We start with a 120-residue nanobody, modelled against the plasmid stabilization system protein ParE from Mucilaginibacter.

Here is the target: MIYEVIFRLKAEKDLEDIQDYYNKTLPILTDKFFLEFFGTMKFVEREPQLFQIRYQSIRIAPLYQFPYGIHYKEAKNKIIVYRVLHTKRYFK

And here is the starting binder: EVQLVESGGGLVQAGGSLRLSCAASGFTFPPILFYWYRQAPGKEREWVAAISSYGTTIYADSVKGRFTISRDNSKNTVYLQMNSLKPEDTAVYYCNVFARVKRGGFRNYWGQGTQVTVSS

Computed backbone of the complex, before any changes:
């Protein structure tokens, strides 16, 4: 049940960019984005295999209120977050 | 340098109250979310509560109605008011943030923890 969450460098940069974007637009949205991001990550930590594999062993956990998805893999006792991307950037 | 320092733990009888504090310093970017976690002896660390910059709060089901998280942005301090304490609340309580750093990226920061012991 306990998963260590690891963010790849690109995922950290994605979060920086998202924070900067919403801070310039309307800072309350930054607050709401990160609240939902946290909640979604907690859900992934509890049930890492709930979302189907979409590409290259990567699963996508979509946010409900924001057009973003958390791209991750489960590996043993770890959840590795590769990207946090806008839905138009999923590389379909 | 980033520091999180918890305080306010102690020994209390069941039904009693404690107020924990977490003083945060050294952040270049103010943390958006502050978290409380706890770890009971022989148990895995579990999330307890979170509070956002605008004061939105969320709680684990096991503490809803009994615990209240709050923050004082002028002091960069987060509090956990624990009421109606039960022996099963006995744990080391940790303050945690996932915060942006100046060099780029995000880091998990943890405090040293403060012991809460609830006697029956």
């Amino acid at each position: 049940m306990i998963y260590e969450v690891i963010f790849r460098l690109k995922a950290e940069k994605d979060l920086e960019d998202i924070q900067d974007y919403y801070n310039k637009t309307l800072p309350i949205l930054t607050d709401k984005f990160f609240l939902e991001f946290f909640g979604t990550m907690k859900f992934v930590e509890r049930e890492p295999q709930l979302f189907q594999i979409r590409y290259q062993s990567i699963r996508i956990a979509p946010l409900y209120q924001f057009p973003y998805g958390i791209h991750y893999k489960e590996a043993k006792n770890k959840i590795i977050v590769y990207r946090v991307l806008h839905t138009k950037r999923y590389f379909k | 340098e980033v520091q999180l320092v918890e305080s306010g733990g102690g020994l209390v009888q069941a039904g009693g109250s404690l107020r924990l504090s977490c003083a945060a310093s050294g952040f270049t970017f103010p943390p958006i979310l502050f978290y409380w976690y706890r770890q009971a002896p022989g148990k895995e660390r579990e999330w307890v509560a979170a509070i956002s910059s605008y004061g939105t709060t969320i709680y684990a089901d096991s503490v809803k109605g009994r615990f209240t998280i709050s923050r004082d942005n002028s002091k960069n301090t987060v509090y956990l008011q624990m009421n109606s304490l039960k022996p099963e609340d006995t744990a080391v309580y940790y303050c945690n943030v996932f915060a942006r750093v100046k060099r780029g990226g995000f880091r998990n920061y943890w405090g040293q923890g403060t012991q809460v012991t609830v006697s029956s």

Every structure and every effect on binding here is computed rather than measured. Numbering is sequential along each chain, not by an antibody scheme.

The nanobody sits mainly against ParE's helices. Its CDR1 loop covers the target's hydrophobic Phe34, Leu35 and Phe38, CDR2 hydrogen-bonds to Asp31, and CDR3 reaches Leu15, Glu16, Gln19 and Asp20. We build each mutant on the best design so far, the baseline, and compare the two.

First comes L33V+Y35I+R100I. The binder's Leu33 and Tyr35 rest on that hydrophobic patch, while its Arg100 pairs with ParE's Asp20. Predicted binding is sharply down. The mutant has no reliable pose, so we cannot read new contacts or single out a cause.

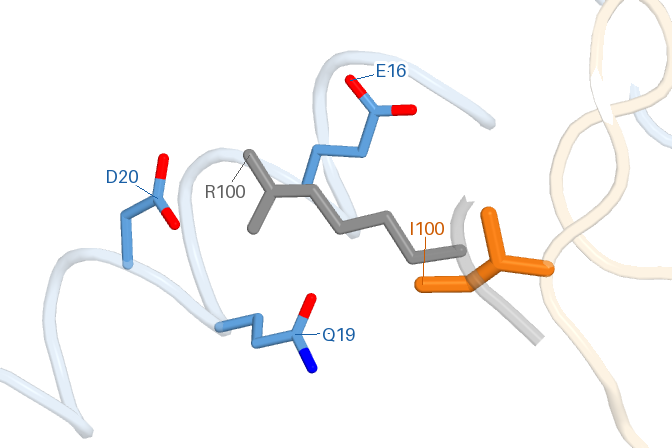
R100I, with the old side chain gray, the new one orange, and ParE's Glu16, Gln19 and Asp20 blue. In every panel, a dashed line is a polar contact in that particular model; some don't hold up in repeat predictions, and the text doesn't count them.

Next is I32L+S52G+S53L. Ile32 touches the target's Gln19 and Phe34, and both serines hydrogen-bond to its Asp31. The result is a large predicted gain, and this becomes the baseline. The binder's Gly55 and Thr56 add backbone hydrogen bonds to Asp31, and its Tyr54 bonds to ParE's Asn23. Perhaps glycine lets CDR2 wrap around the aspartate, though no edit is isolated.

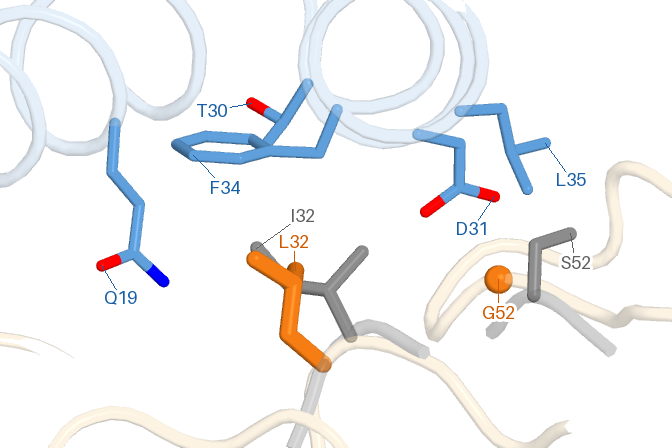
I32L+S52G beside ParE's Gln19, Asp31 and Phe34.

N108E replaces an asparagine that only grazes the target's Phe38. In the model, this is a stronger binder, so we keep it. Glu108 lies against Phe38 and forms a salt bridge with ParE's Lys42, which probably outweighs repulsion from the target's nearby Glu45.

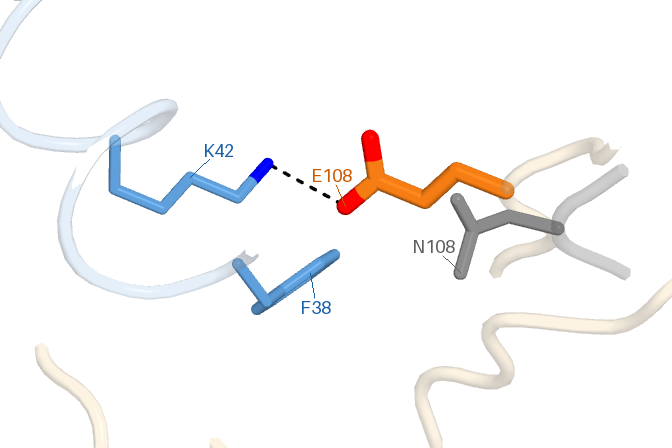
N108E with ParE's Phe38 and Lys42.

Now take I58L+F98S+G104D. Ile58 touches the target's Leu35, Phe98 meets its Phe34, Phe37 and Phe38, and Gly104 skims its Glu12 and Glu16. Together the edits greatly hinder predicted binding. Ser98 retains only Phe38. Lost aromatic packing is a plausible cause, as is adding an acid near acids.

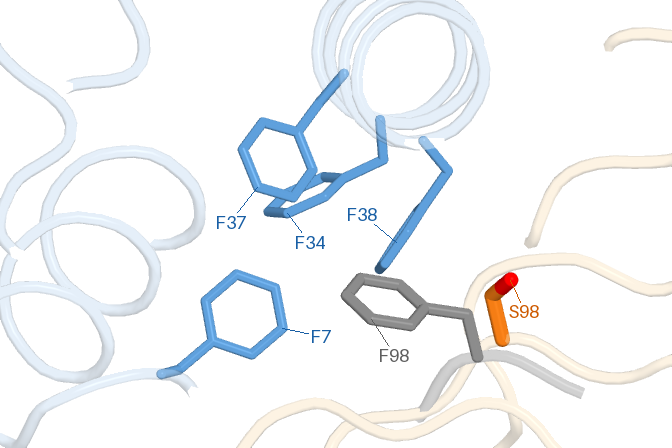
F98S among ParE's Phe7, Phe34, Phe37 and Phe38.

R103K changes a CDR3 arginine with no lasting target contact. The computed verdict is neutral, and the baseline stays. Lysine makes no steady contact either, and preserves the charge.

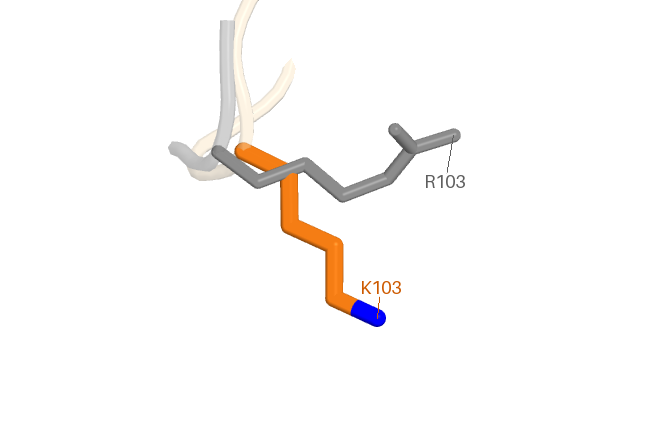
R103K, with no target residue close enough to draw.

In L33V+L53K+F98L, Leu33 and Phe98 start on the hydrophobic patch, and Leu53 offers its backbone to ParE's Asp31. Predicted binding falls steeply. Val33 and Lys53 keep those partners, but Leu98 loses the target's Phe34 and Phe37, and the binder's Arg100 loses its bonds to Gln19 and Asp20. The smaller side chains may underfill the patch.

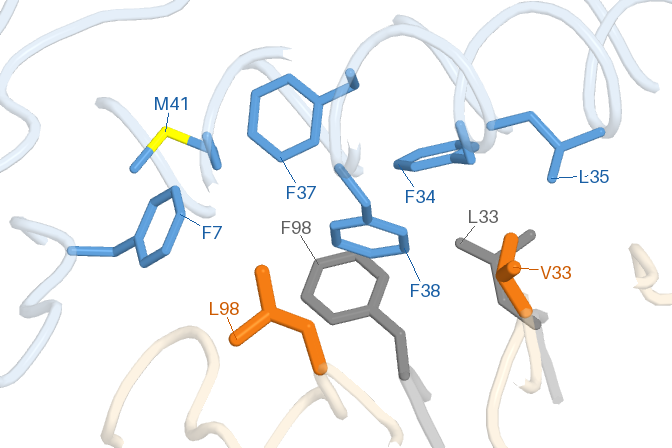
L33V+F98L facing ParE's Phe34, Leu35, Phe37 and Phe38.

Y35G removes a ring that rests on the target's Leu35 and Phe38. Modelled binding is about level with the baseline, which we retain. Glycine holds no steady contact, so the tyrosine's packing apparently adds little. A residue can sit in an interface without carrying it.

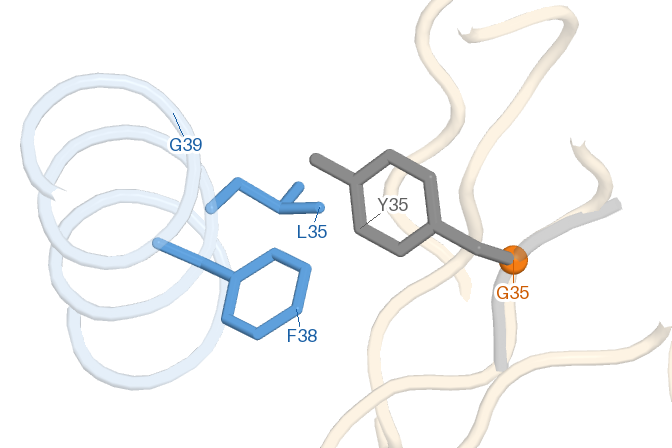
Y35G near ParE's Leu35, Phe38 and Gly39.

F106P replaces a CDR3 ring lying against the target's Leu15, Glu16, Gln19 and Phe34. This mutant is modelled as a much weaker binder. Proline keeps Leu15 but otherwise shifts to ParE's Phe7 and Phe38. It probably cannot fill the ring's place, and may also bend the loop.

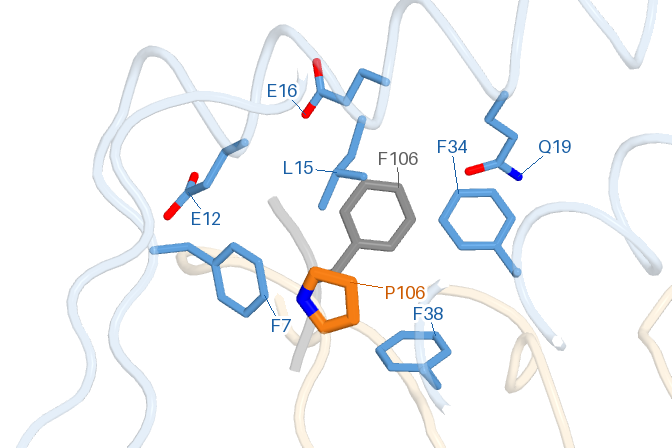
F106P with ParE's Phe7, Leu15, Phe34 and Phe38.

Y35R+G55W+F106M changes both of those rings, plus a glycine whose backbone bonds to ParE's Asp31. The combination badly hurts predicted binding. Trp55 keeps that bond and Arg35 still touches the target's Phe38, but Met106 misses Phe34, and the binder's Glu108 loses its salt bridge. Several losses may add up.

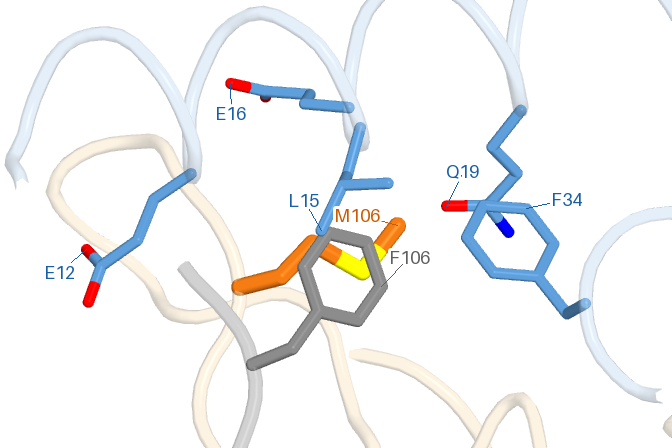
F106M beside ParE's Leu15, Glu16, Gln19 and Phe34.

G104V adds a side chain where glycine brushes the target's Glu12 and Glu16. The verdict is a predicted gain, and we carry it forward. Valine itself hardly touches ParE. The binder's Phe106 gains a backbone hydrogen bond to Glu12, while its Gly105 loses one to Glu16. The loop may settle better, but that exchange alone does not explain the gain.

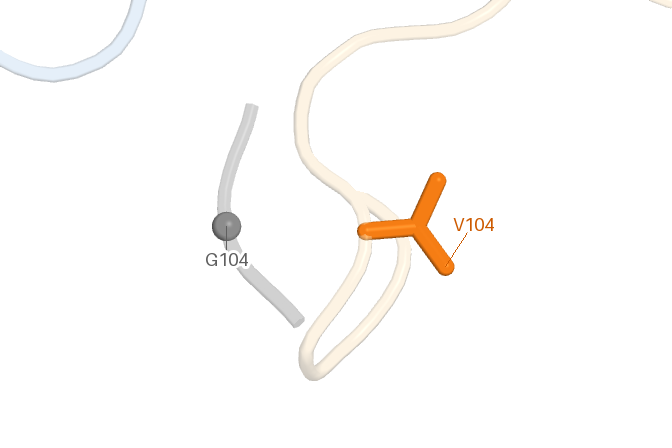
G104V, with the old binder laid onto the new pose and no target residue close enough to draw.

F106Y+R107F+E108D alters three neighbours: Phe106 on the target's Leu15 and Phe34, Arg107 paired with its Glu12, and Glu108 paired with its Lys42. Computed binding is far lower. Tyr106 leaves Phe34, Phe107 cannot form a salt bridge, and Asp108 keeps Lys42 but slips off ParE's Phe38. Both packing and charge pairing may matter.

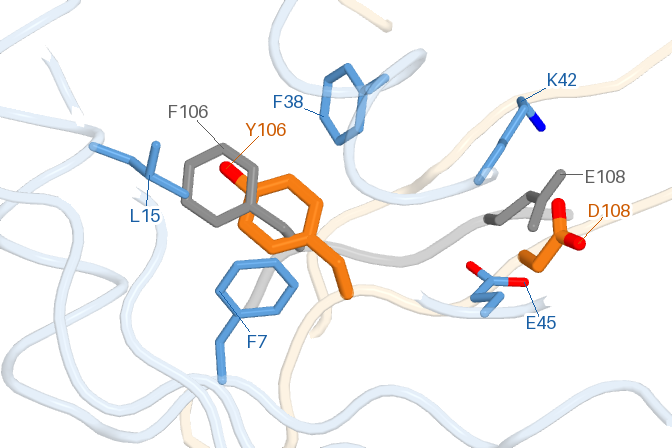
F106Y+E108D near ParE's Leu15, Phe38 and Lys42, with the old binder laid onto the new pose.

F106E changes only that ring on the target's Leu15, Glu16 and Phe34. The result is a large predicted loss. Glutamate keeps the backbone bond to ParE's Glu12 but leaves all three partners. A carboxylate probably suits neither the hydrophobic surface nor its acidic rim.

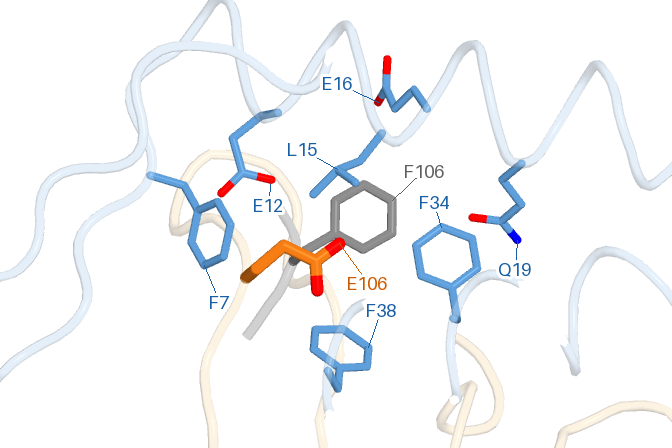
F106E with ParE's Glu12, Leu15, Glu16 and Phe34.

Consider L32F+Y54H+G105K. Leu32 touches the target's Gln19 and Phe34, Tyr54 lies across its Asn23, Pro27, Thr30 and Asp31, and Gly105 grazes its Glu12. The model suggests a much weaker binder. Lys105 gains a backbone bond to Glu12, but His54 loses Thr30 and Phe32 has no stable contact, perhaps because it is too bulky.

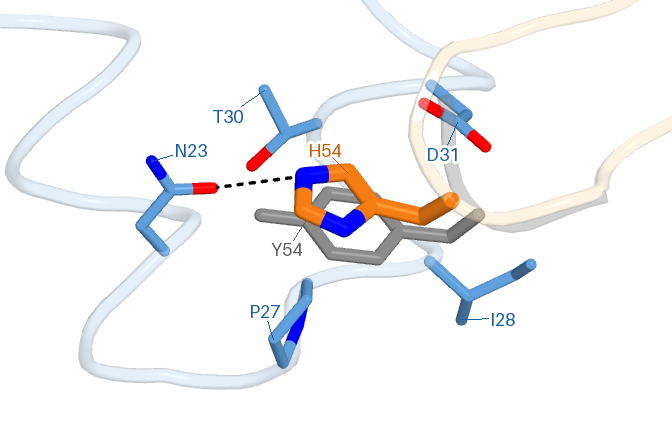
Y54H against ParE's Asn23, Pro27, Thr30 and Asp31.

A50L enlarges a CDR2 alanine that just reaches the target's Leu35. This strongly hinders predicted binding. Leu50 now presses on Leu35, while the binder's Leu33 and Tyr35 lose touch with it. The added bulk seems to prop the surfaces apart.

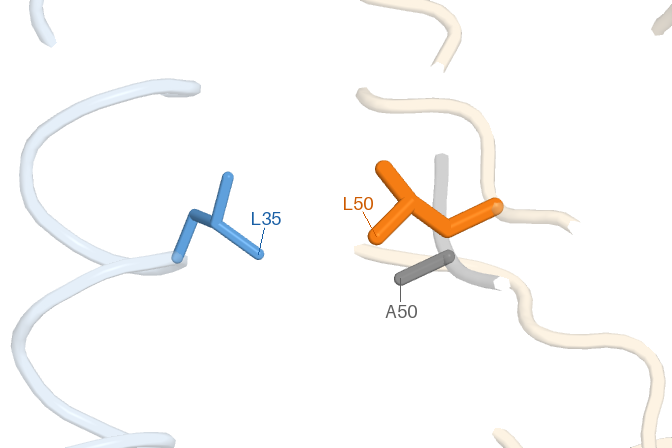
A50L next to ParE's Leu35.

I58W replaces another residue touching the target's Leu35. The computed verdict is a loss. Tryptophan reaches ParE's Asp31 and Lys32 as well, but the binder's Thr56 comes off Leu35. Crowding of CDR2 may cancel the value of those extra contacts.

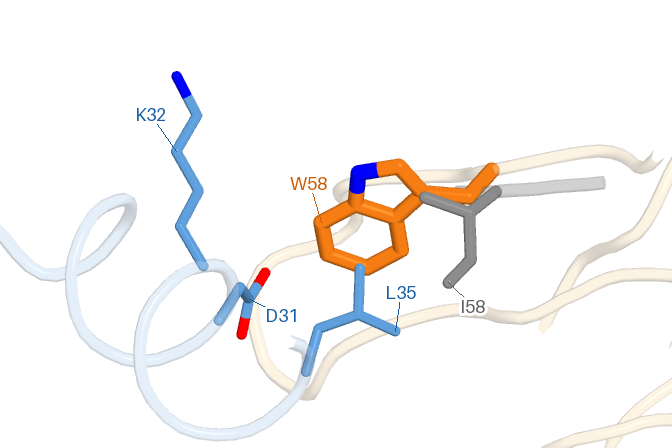
I58W with ParE's Asp31, Lys32 and Leu35.

L32Y swaps the leucine against the target's Gln19 and Phe34. Predicted binding drops sharply. Tyrosine keeps both, hydrogen-bonds to Gln19 and reaches ParE's Phe38, yet the binder's Phe98 loses Phe34 and Phe37. That also happens in the mutant containing L32F, suggesting that a ring here displaces Phe98.

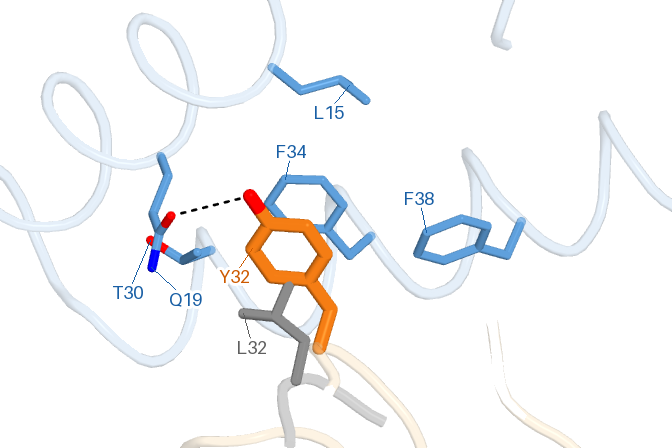
L32Y among ParE's Gln19, Phe34 and Phe38.

A50L+Y54H+E108D revisits the alanine by the target's Leu35, the tyrosine on its Asn23 and Asp31, and the glutamate at its Lys42. We get a large predicted loss. The new residues keep those partners, but the binder's Thr56 and Ile58 leave Leu35. Given its effect alone, A50L could be enough to account for this.

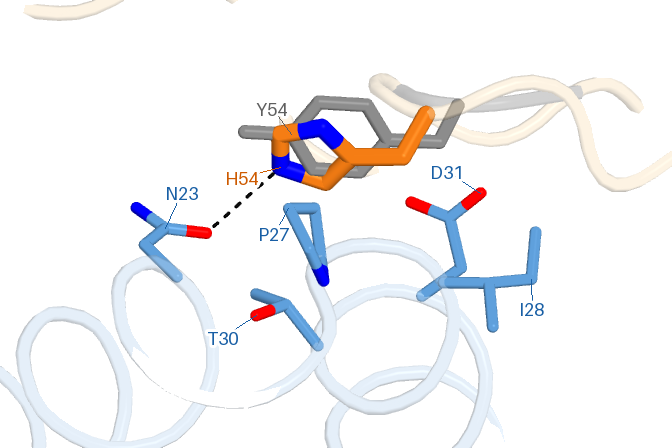
Y54H beside ParE's Asn23, Pro27, Thr30 and Asp31.

R100Y replaces an arginine that forms salt bridges with the target's Glu16 and Asp20 and hydrogen-bonds to its Gln19. The mutant is modelled as a far weaker binder. Tyrosine merely brushes ParE's Glu12, and the binder's Phe98 loses packing too. This acidic stretch probably favors a long, positive side chain.

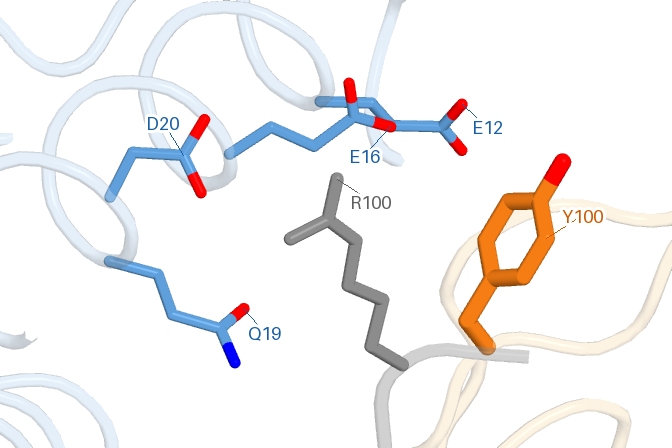
R100Y with ParE's Glu12, Glu16, Gln19 and Asp20.

L53I changes a residue that meets the target's Asp31 through its backbone. The edit is predicted to be neutral, and the baseline stands. Isoleucine keeps the bond, which presumably depends little on the side chain. The binder's Glu44 loses a salt bridge to ParE's Arg46 without evident cost.

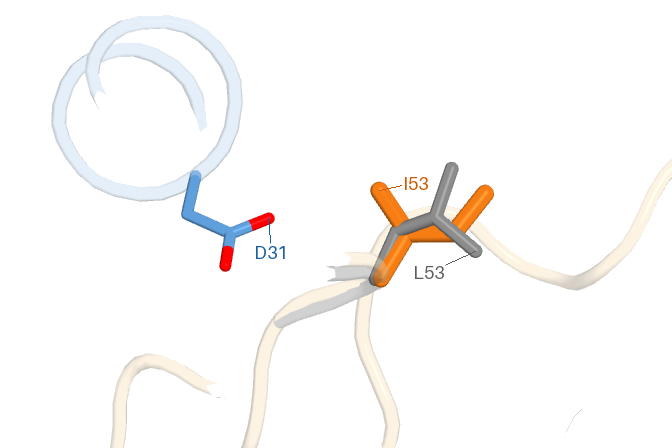
L53I next to ParE's Asp31.

So the best design is I32L+S52G+S53L+G104V+N108E, predicted to bind far better than the start, with a confidently modelled interface.

Here is its sequence: EVQLVESGGGLVQAGGSLRLSCAASGFTFPPLLFYWYRQAPGKEREWVAAIGLYGTTIYADSVKGRFTISRDNSKNTVYLQMNSLKPEDTAVYYCNVFARVKRVGFREYWGQGTQVTVSS

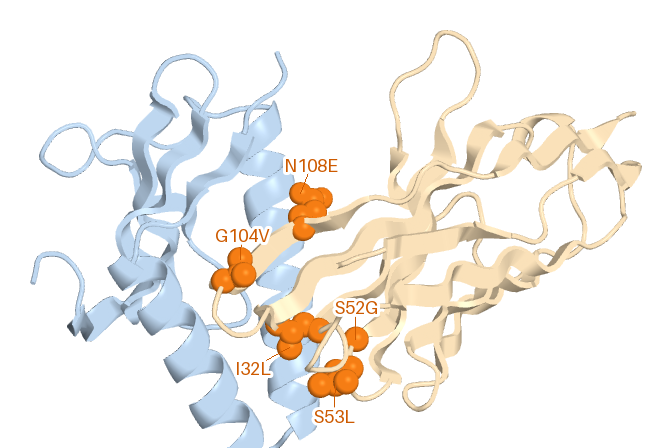
The final complex, with ParE pale blue, the binder pale orange, and side chains changed from the start as orange spheres.

What does ParE want from a binder? At the centre, the predictions favor phenylalanine at binder position 98, against the target's aromatic cluster, and at 106, against its Leu15 and Phe34. The evidence is firmer for 106, since 98 is never edited alone. Leucines at binder positions 32 and 33 complete that surface, while Tyr35 appears dispensable.

Around the centre, they favor complementary polar groups: the binder's Arg100 facing ParE's Glu16 and Asp20, its Glu108 facing Lys42, and a CDR2 backbone that gathers around the target's Asp31. Valine at binder position 104 seems to help indirectly. They argue against rings at binder positions 32 and 58, extra bulk at 50, and giving up Arg100 or Phe106. On this surface, a new contact is not expected to pay if it pushes its neighbours off the target.